# A helical minibinder against the methyltransferase RlmH

The target is the 23S rRNA (pseudouridine(1915)-N(3))-methyltransferase RlmH from a Candidatus Woesearchaeota archaeon, or possibly one domain of it.

Target sequence: MIRIITIGKVKEPYLKKGIEDFLTRLKPLHKVEILELKDKKTIELEGKDIIKRIKDDFVVVMDEFGQECRSRVLAEFIKKKCLEESGKIAFIIGSADGLSEDVKKRADLTIALSQMTFTHEMAQLFLLEQVYRGFSIIKGKKYHR

The site is mostly helical. It includes a nonpolar patch formed by target Y14, F22, F118, M122, L125 and F126, the charged side chains of E129 and R133, and a C-terminal stretch running from S136 to H144. The starting binder has 63 residues and lays two helices across this surface.

Starting binder: DDEDDINDELEEASRASREIMEKVLKKMLKKAKSGKSKKKVKKMMKMWRKQHKEFREILKEAN

Folding the sequences together gives this model.
């Protein structure tokens, strides 16, 4: 199971549509859900809400200064954690103000989709595309074993 | 033929990702109001197209 935990809502209809399209295409591949949490007065309060939703998940924080992660590497990571280990991944996307130290300390991995700064709405879309690419790569490799 | 069916599915995944992302990025560029924001969207489009080319190469290797 993959969860995407975000602070705030996606407002732009064309971004919502793209996100929904990827979620629809992911349904036959793996369980993916989005948890949209409310923004709060401080990132520390938002961090407490995020941590309450994380149980035994492998926690991946999305950060433009994180380790850049190519599609092949991401696909192998998803395969290992979700399919081979039957585990759960929680991807965390913070608000424009970032993420609290508590969330960063909880993170098992910090990655960047690119070195460019993304809004949380764009980060969600690009992450879903990368997850979709990851499962597509996994499906192709599984056939050729 | 099983390999032909999987190649069609991988090509469909590549086409679907492109259709979704190109539509969103073109809309984002159209809605960008300043030269600075347009330049940022164009950089995103260039980055995404490079990633998509790499994705297609990975799919060819998986065959």
């Amino acid at each position: 199971m993959i969860r995407i935990i975000t602070i705030g809502k996606v407002k732009e209809p064309y971004l919502k549509k793209g996100i929904e399209d990827f979620l629809t295409r992911l349904k036959p591949l793996h369980k993916v859900e989005i948890l949209e949490l409310k923004d709060k007065k401080t990132i520390e309060l938002e961090g407490k809400d995020i941590i309450k939703r994380i149980k035994d998940d492998f926690v991946v924080v999305m950060d433009e200064f994180g380790q850049e992660c190519r599609s092949r590497v991401l696909a192998e990571f998803i395969k290992k954690k979700c399919l081979e280990e039957s585990g759960k991944i929680a991807f965390i996307i913070g608000s424009a103000d970032g993420l609290s130290e508590d969330v960063k300390k909880r993170a098992d991995l910090t990655i960047a989709l690119s070195q460019m700064t993304f809004t949380h709405e764009m980060a969600q879309l690009f992450l879903l595309e990368q997850v979709y690419r990851g499962f597509s790569i996994i499906k192709g490799k599984k056939y050729h074993r | 033929d099983d390999e032909d069916d999987i190649n069609d599915e991988l090509e469909e995944a590549s086409r679907a990702s492109r259709e979704i992302m190109e539509k969103v990025l073109k809309k984002m560029l159209k809605k960008a109001k300043s030269g600075k924001s347009k330049k940022k969207v164009k950089k995103m489009m260039k980055m995404w197209r490079k990633q998509h080319k790499e994705f297609r190469e990975i799919l060819k290797e998986a065959n």

All structures and outcomes are computed, and none has been tested experimentally. Each candidate carries mutations in the binder and is compared with the reference, the best design so far, which it replaces only if it improves on it.

## The flanks of the site

The binder with K40R is predicted to be a hit comparable to the reference. Binder K40, in helix 2, only grazes target M116 and T117. Arginine keeps the positive charge and also brushes target M122, but the position remains peripheral.

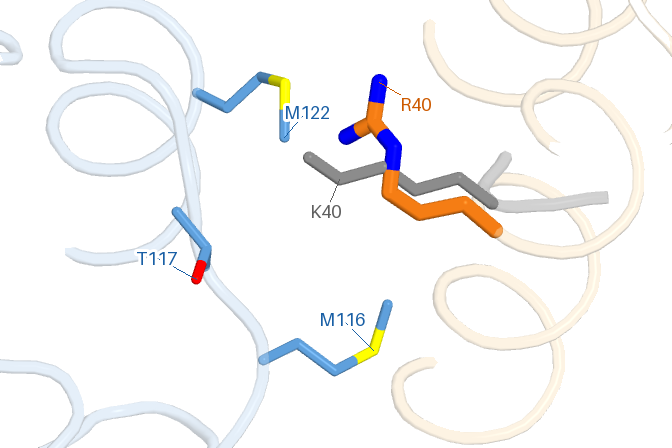
K40R beside target M116, T117 and M122, with the old side chain in gray, the new one in orange and target residues in blue. Each close-up shows one of several predicted models, with close polar atoms joined by dashes; the text follows the consensus of the predictions, so the two can differ.

In the I20Y/A62S/N63Q variant, the modelled association is weaker than in the reference. Binder I20 in helix 1 rests against target G18, D21 and F22, whereas tyrosine keeps only G18, and neighbouring binder M21 also loses F22. Near the binder's C-terminus, S62 adds contact with target G140 and Q63 stays marginal. A poor fit of the large ring is plausible, though not tested separately.

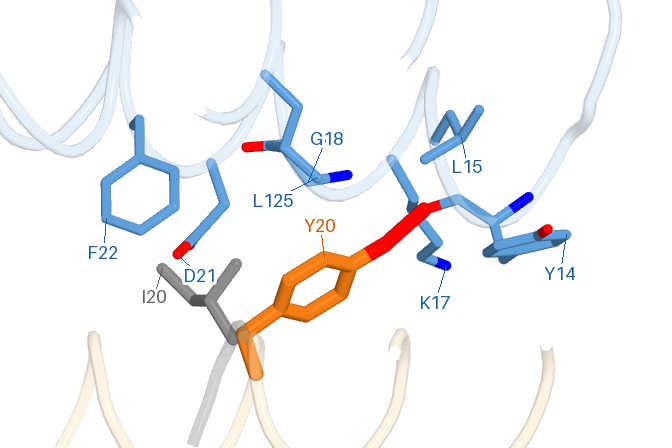
I20Y with nearby target residues, including G18, D21 and F22.

The I6E variant is expected to bind about as strongly as the reference. Binder I6, early in helix 1, leans on target Y143, while glutamate only skims Y143 and H144. That nonpolar contact apparently contributes little here.

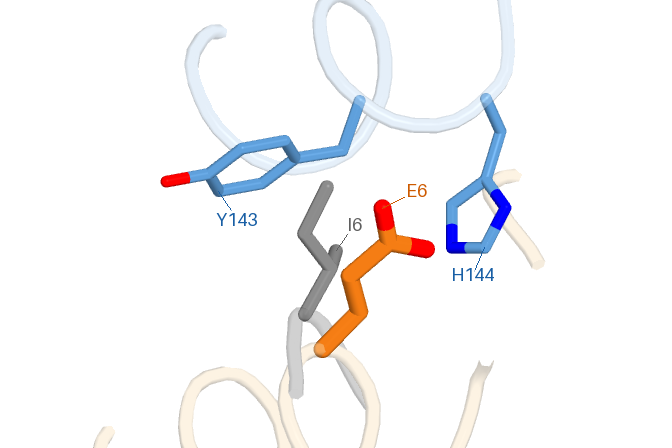
I6E next to target Y143 and H144.

The binder with L10F/L25R/F55N is a far weaker predicted hit than the reference. Originally, binder L10 lies against target G140, binder L25 grazes target F126, and binder F55 covers target R133 and I137. The candidate cannot be placed reliably, so its contacts are unknown. Added bulk, a new charge and the loss of an aromatic ring could each contribute.

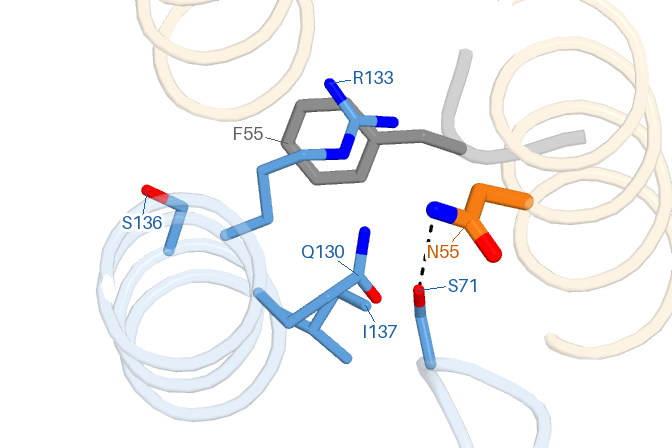
F55N among target residues including R133, S136 and I137.

In the A16Y variant, computed binding is about as strong as in the reference. Alanine and tyrosine at this helix 1 position both contact target R25. There seems to be room for a ring, but it finds no additional partner.

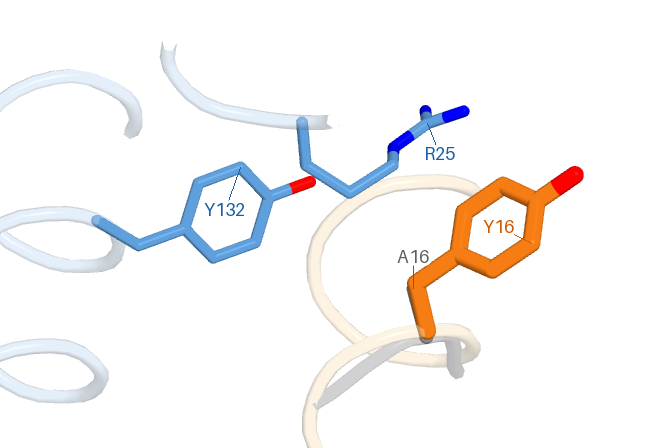
A16Y near target R25 and Y132.

## The surface around target F126 and E129

The M21Y variant appears in the model to bind less strongly than the reference. Binder M21, midway along helix 1, fits among target F22, L125, F126 and E129. Tyrosine loses L125, and binder W48 on the other helix loses its contacts with target F126 and E129, including the hydrogen bond to E129. The rigid ring probably crowds a space that flexible methionine shares with the tryptophan.

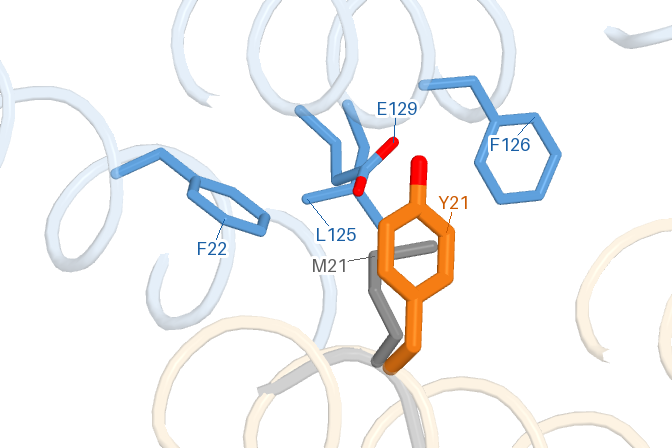
M21Y among target F22, L125, F126 and E129.

The binder with E3F/M21L/F55M is predicted to be a much weaker hit than the reference, and no dependable binding geometry emerges. The mutations replace binder E3 beside target H144, binder M21 in the central patch, and the binder F55 ring over target R133 and I137. Leucine and methionine are still nonpolar, so shape may matter as well as hydrophobicity, but the three effects cannot be separated.

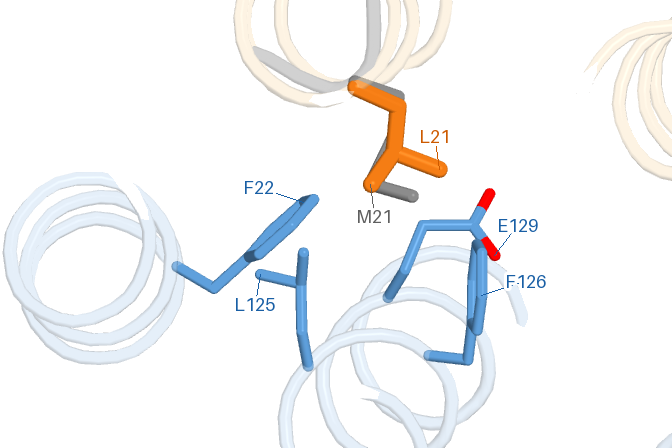
M21L with target F22, L125, F126 and E129.

In the E3W/M28K/Q51D variant, the predicted interaction is weaker than in the reference. Binder Q51 in helix 2 forms hydrogen bonds with the target L113 backbone and Q130, and through its own backbone with target R133. Aspartate trades these for a salt bridge to R133. Binder K28 keeps target M122 but loses the Y14 contact that methionine makes, while binder W3 adds target G140. The whole binder shifts, breaking the salt bridge from its E9 to target K139, and the new contacts apparently do not compensate.

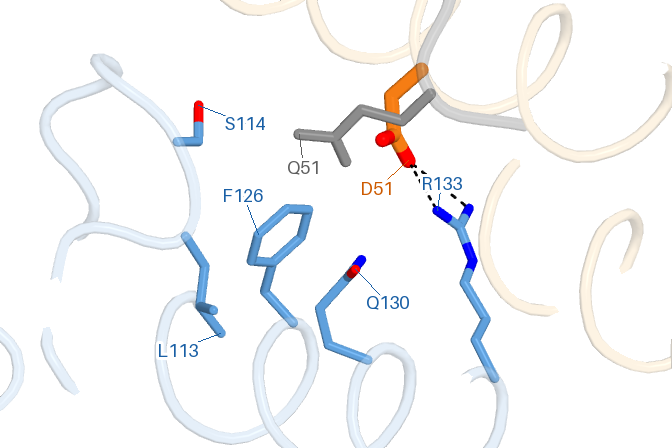
Q51D with target residues including L113, Q130 and R133.

The E12M/M44K/W48F variant is expected to bind less strongly than the reference. In helix 2, phenylalanine lacks the indole NH with which binder W48 can hydrogen-bond to target E129, and it also loses target F126. Binder K44 brings a charge against nonpolar target F118 and M122 and gives up M116. In helix 1, binder position 12 loses a faint contact with target R25. The helix 2 mutations are the likelier causes, although neither is isolated.

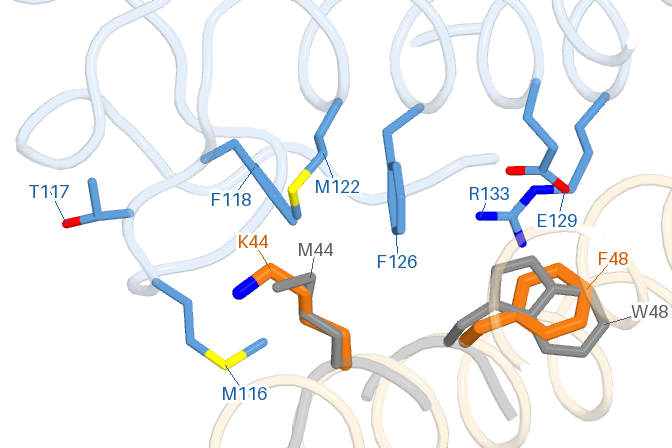
M44K and W48F facing target residues including M116, F118, M122, F126 and E129.

## The binder's termini and the surfaces near target R133

The binder with E3H/R18K/A62L is a stronger predicted hit than the reference. Binder A62, at the end of helix 2, offers only a backbone hydrogen bond to target H144. Leucine keeps that bond and extends against target I137, G140 and K141. Binder H3 leaves target H144, binder position 18 has no lasting contact before or after, and binder I6 gains target K139. The added nonpolar coverage from leucine is the most plausible explanation, but all three mutations are carried forward together as the new reference.

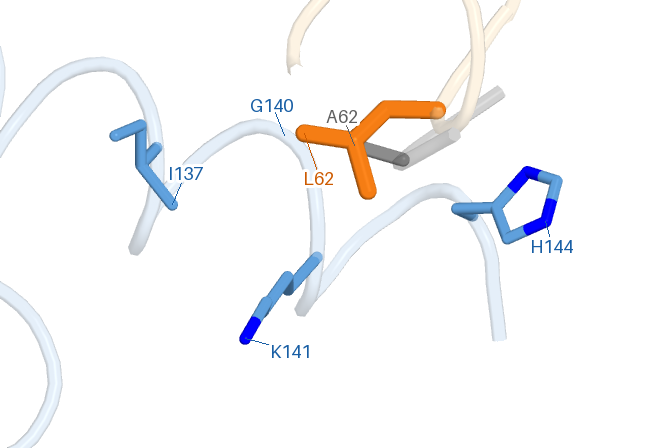
A62L beside target I137, G140, K141 and H144.

In the H52N variant, modelled binding is weaker than in this reference. Binder H52 in helix 2 only brushes target R133. Asparagine forms a hydrogen bond with it, but the backbone hydrogen bond from binder Q51 to the same arginine disappears. The new bond may displace a more useful one.

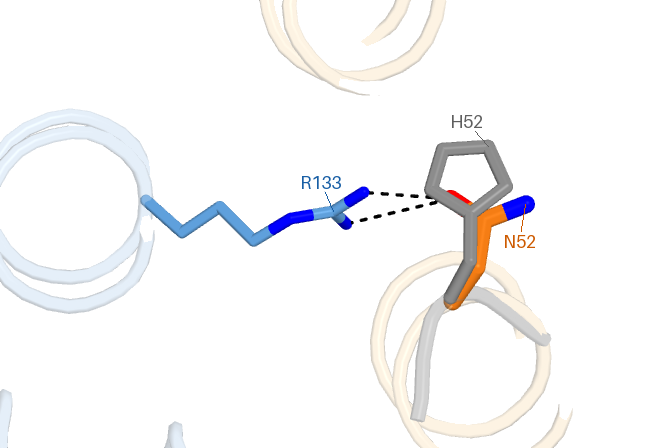
H52N next to target R133.

The E12F/I20M/W48N variant is predicted to bind far less strongly than the reference. Binder E12 now forms a salt bridge with target R25, which phenylalanine cannot keep, and binder M20 loses target D21. The small, polar N48 makes no lasting target contact, abandoning the tryptophan's hold on target F126 and E129. Binder Q51 also loses its bond to the target L113 backbone. Removing W48 is a likely contributor, consistent with the candidate containing W48F.

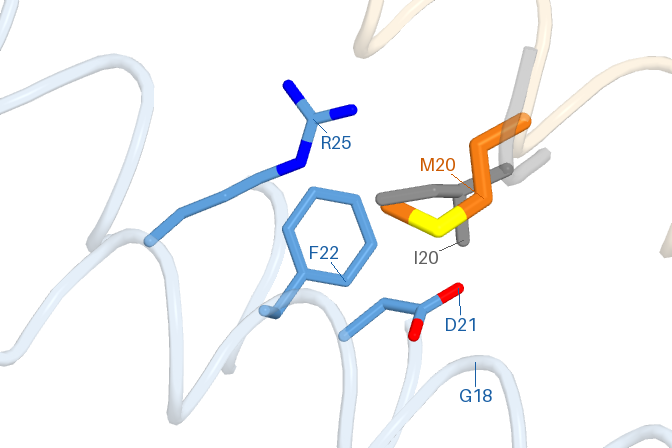
I20M with target G18, D21, F22 and R25.

The binder with I6V is computed to be a hit comparable to the reference. The shorter valine keeps target Y143 but no longer reaches K139. As with I6E, this end of helix 1 tolerates reduced contact.

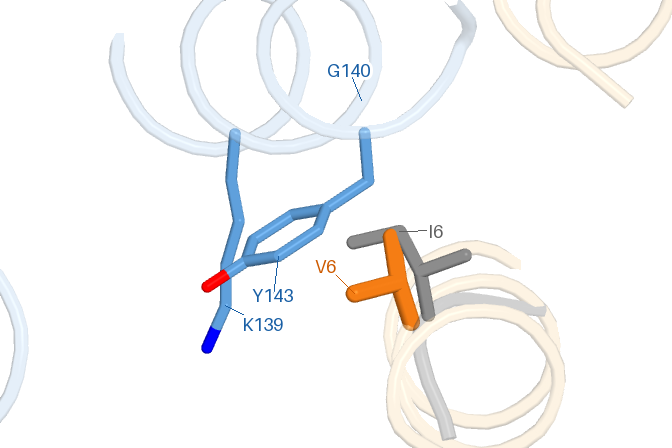
I6V near target K139, G140 and Y143.

In the N63Q variant, predicted binding is stronger than in the reference. The binder's terminal asparagine grazes target H144, and glutamine has no persistent partner, so the contacts do not explain the gain. N63Q joins the reference. Its earlier appearance with I20Y/A62S, on the starting design, shows that a combination can fare differently from one of its parts.

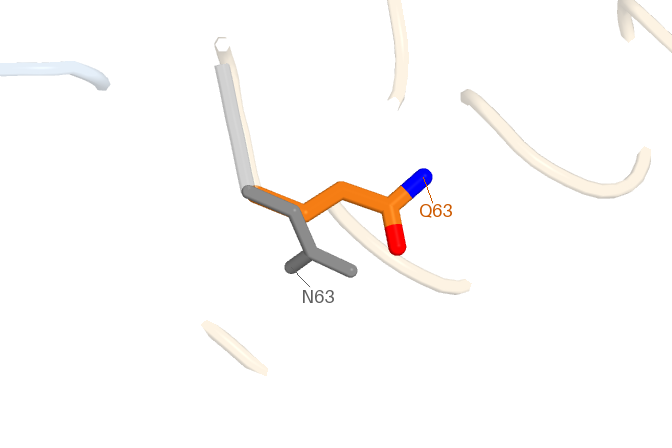
N63Q, with no target residue close enough to be drawn.

## The surfaces near target S136, G140 and R25

The L10D/K43R/F55Y variant is expected to bind less strongly than the reference. Aspartate replaces the snug contact of binder L10 on target G140 with a glancing one, and nearby binder I6 loses target K139 and Y143. In helix 2, binder R43 meets target M116 more loosely than lysine does. Binder Y55 keeps target R133 and I137 and forms a hydrogen bond with S136. A short, charged side chain may be a poor substitute for leucine against the glycine.

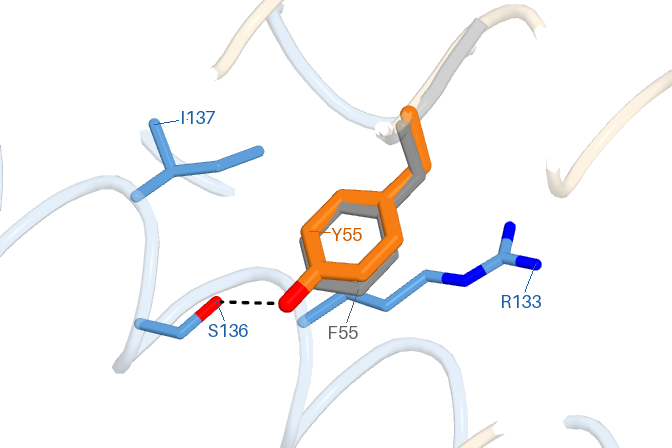
L10D/K43R/F55Y, showing F55Y with target R133, S136 and I137.

The binder with E12D is a predicted hit comparable to the reference. Aspartate keeps the negative charge but is shorter, and the salt bridge to target R25 fades to a slight contact. This ion pair at the edge of the site seems dispensable.

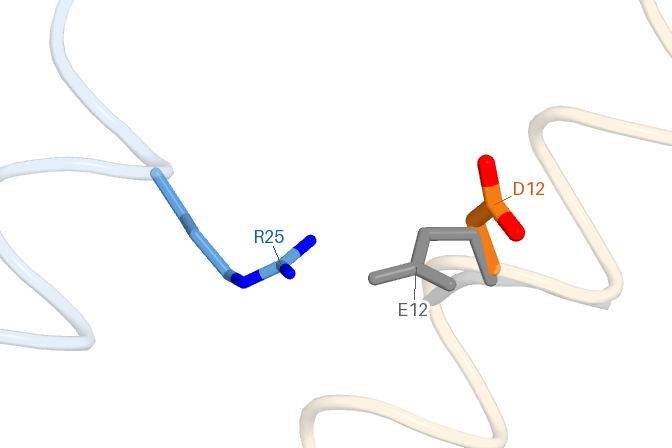
E12D beside target R25.

In the F55Y variant, the computed interaction is about as strong as in the reference. The ring still covers target R133 and I137, and its hydroxyl allows a hydrogen bond to S136 that brings no clear benefit. This result points to L10D, K43R or the combination as the source of the loss in L10D/K43R/F55Y.

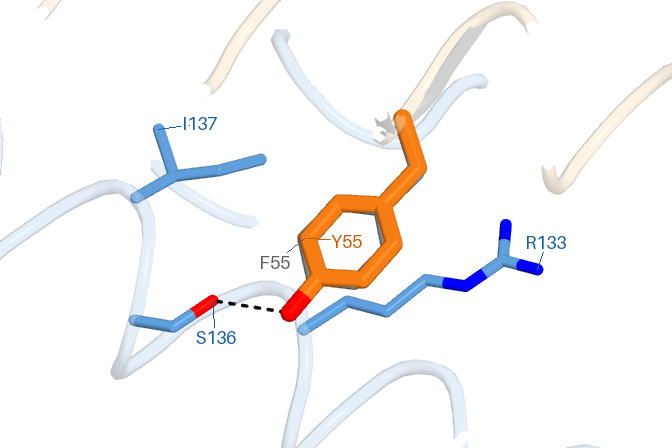
F55Y with target R133, S136 and I137.

The L10F/K31Y/K43R variant appears in the model to bind far less strongly than the reference. Binder F10 still meets target G140, and binder R43 still meets target M116. Binder Y31, late in helix 1, keeps target Y14 but forfeits the lysine's salt bridge to target E12. The contacts do not readily account for so large a decline. L10F occurs in another far weaker candidate, so its bulk is suspect, though it is never tested alone.

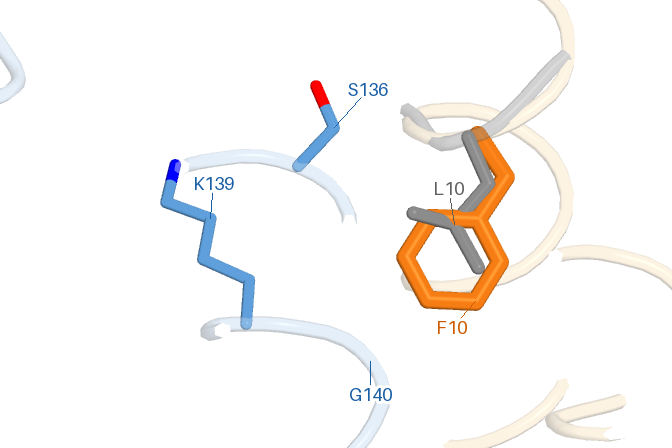
L10F near target S136, K139 and G140.

The binder with S17A/M44S/F55Y is predicted to be a weaker hit than the reference. Binder A17 touches target F22 and Y132 but lacks the hydroxyl that bonds serine to target E129. Binder S44 is too short to reproduce the methionine's contacts with target F118 and F126, and binder M47 also loses F126. Binder Y55 keeps target R133 and I137 without the S136 bond. Since F55Y alone is neutral, the other two mutations are the likelier causes.

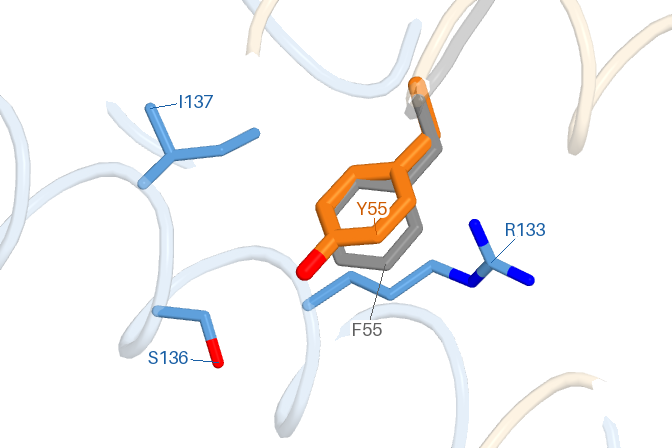
S17A/M44S/F55Y, showing F55Y with target R133, S136 and I137.

## The complex as a whole

The best design carries E3H/R18K/A62L/N63Q. Its interface is modelled with confidence, and it is predicted to bind far better than the starting design.

Final binder: DDHDDINDELEEASRASKEIMEKVLKKMLKKAKSGKSKKKVKKMMKMWRKQHKEFREILKELQ

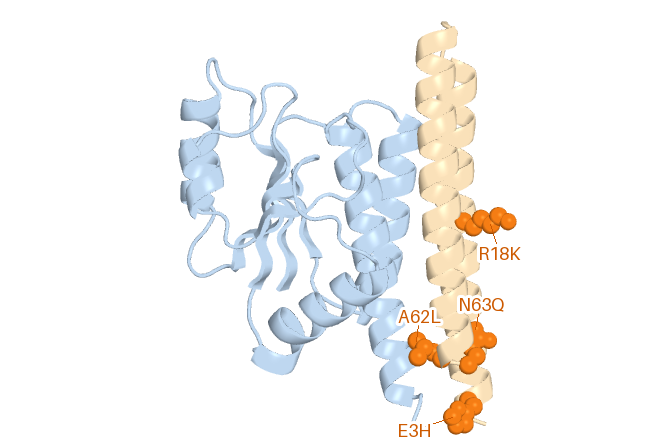
The final complex, with the target in pale blue, the binder in pale orange and the side chains that differ from the start as orange spheres.

The predictions favor a nonpolar centre contributed by both helices. Binder I20, M21, V24, M28, M44, M47 and W48 together cover target Y14, F22, F118, M122, L125 and F126. Flexible methionine at binder position 21 and tryptophan at 48 appear to suit each other. Polar partners border this centre: binder S17 and W48 hydrogen-bond to target E129, and binder Q51 bonds to the target L113 backbone and R133.

Toward the target's C-terminus, the predictions favor leucine at binder position 10, phenylalanine or tyrosine at 55, and leucine at 62 against target I137, G140 and K141. Glutamine is preferred at binder position 63 for no evident structural reason. Binder positions 6, 12, 16 and 40 tolerate the single substitutions tried.

The predictions disfavor tyrosine at binder position 21 and asparagine at 52. Evidence from combined mutations also argues, less directly, against a ring at binder position 20, charged or small polar residues at 28 and 44, aspartate or phenylalanine at 10, and the loss of S17, K31, W48 or Q51. Throughout, preserving the central packing and its hydrogen bonds appears more valuable than adding an isolated polar contact.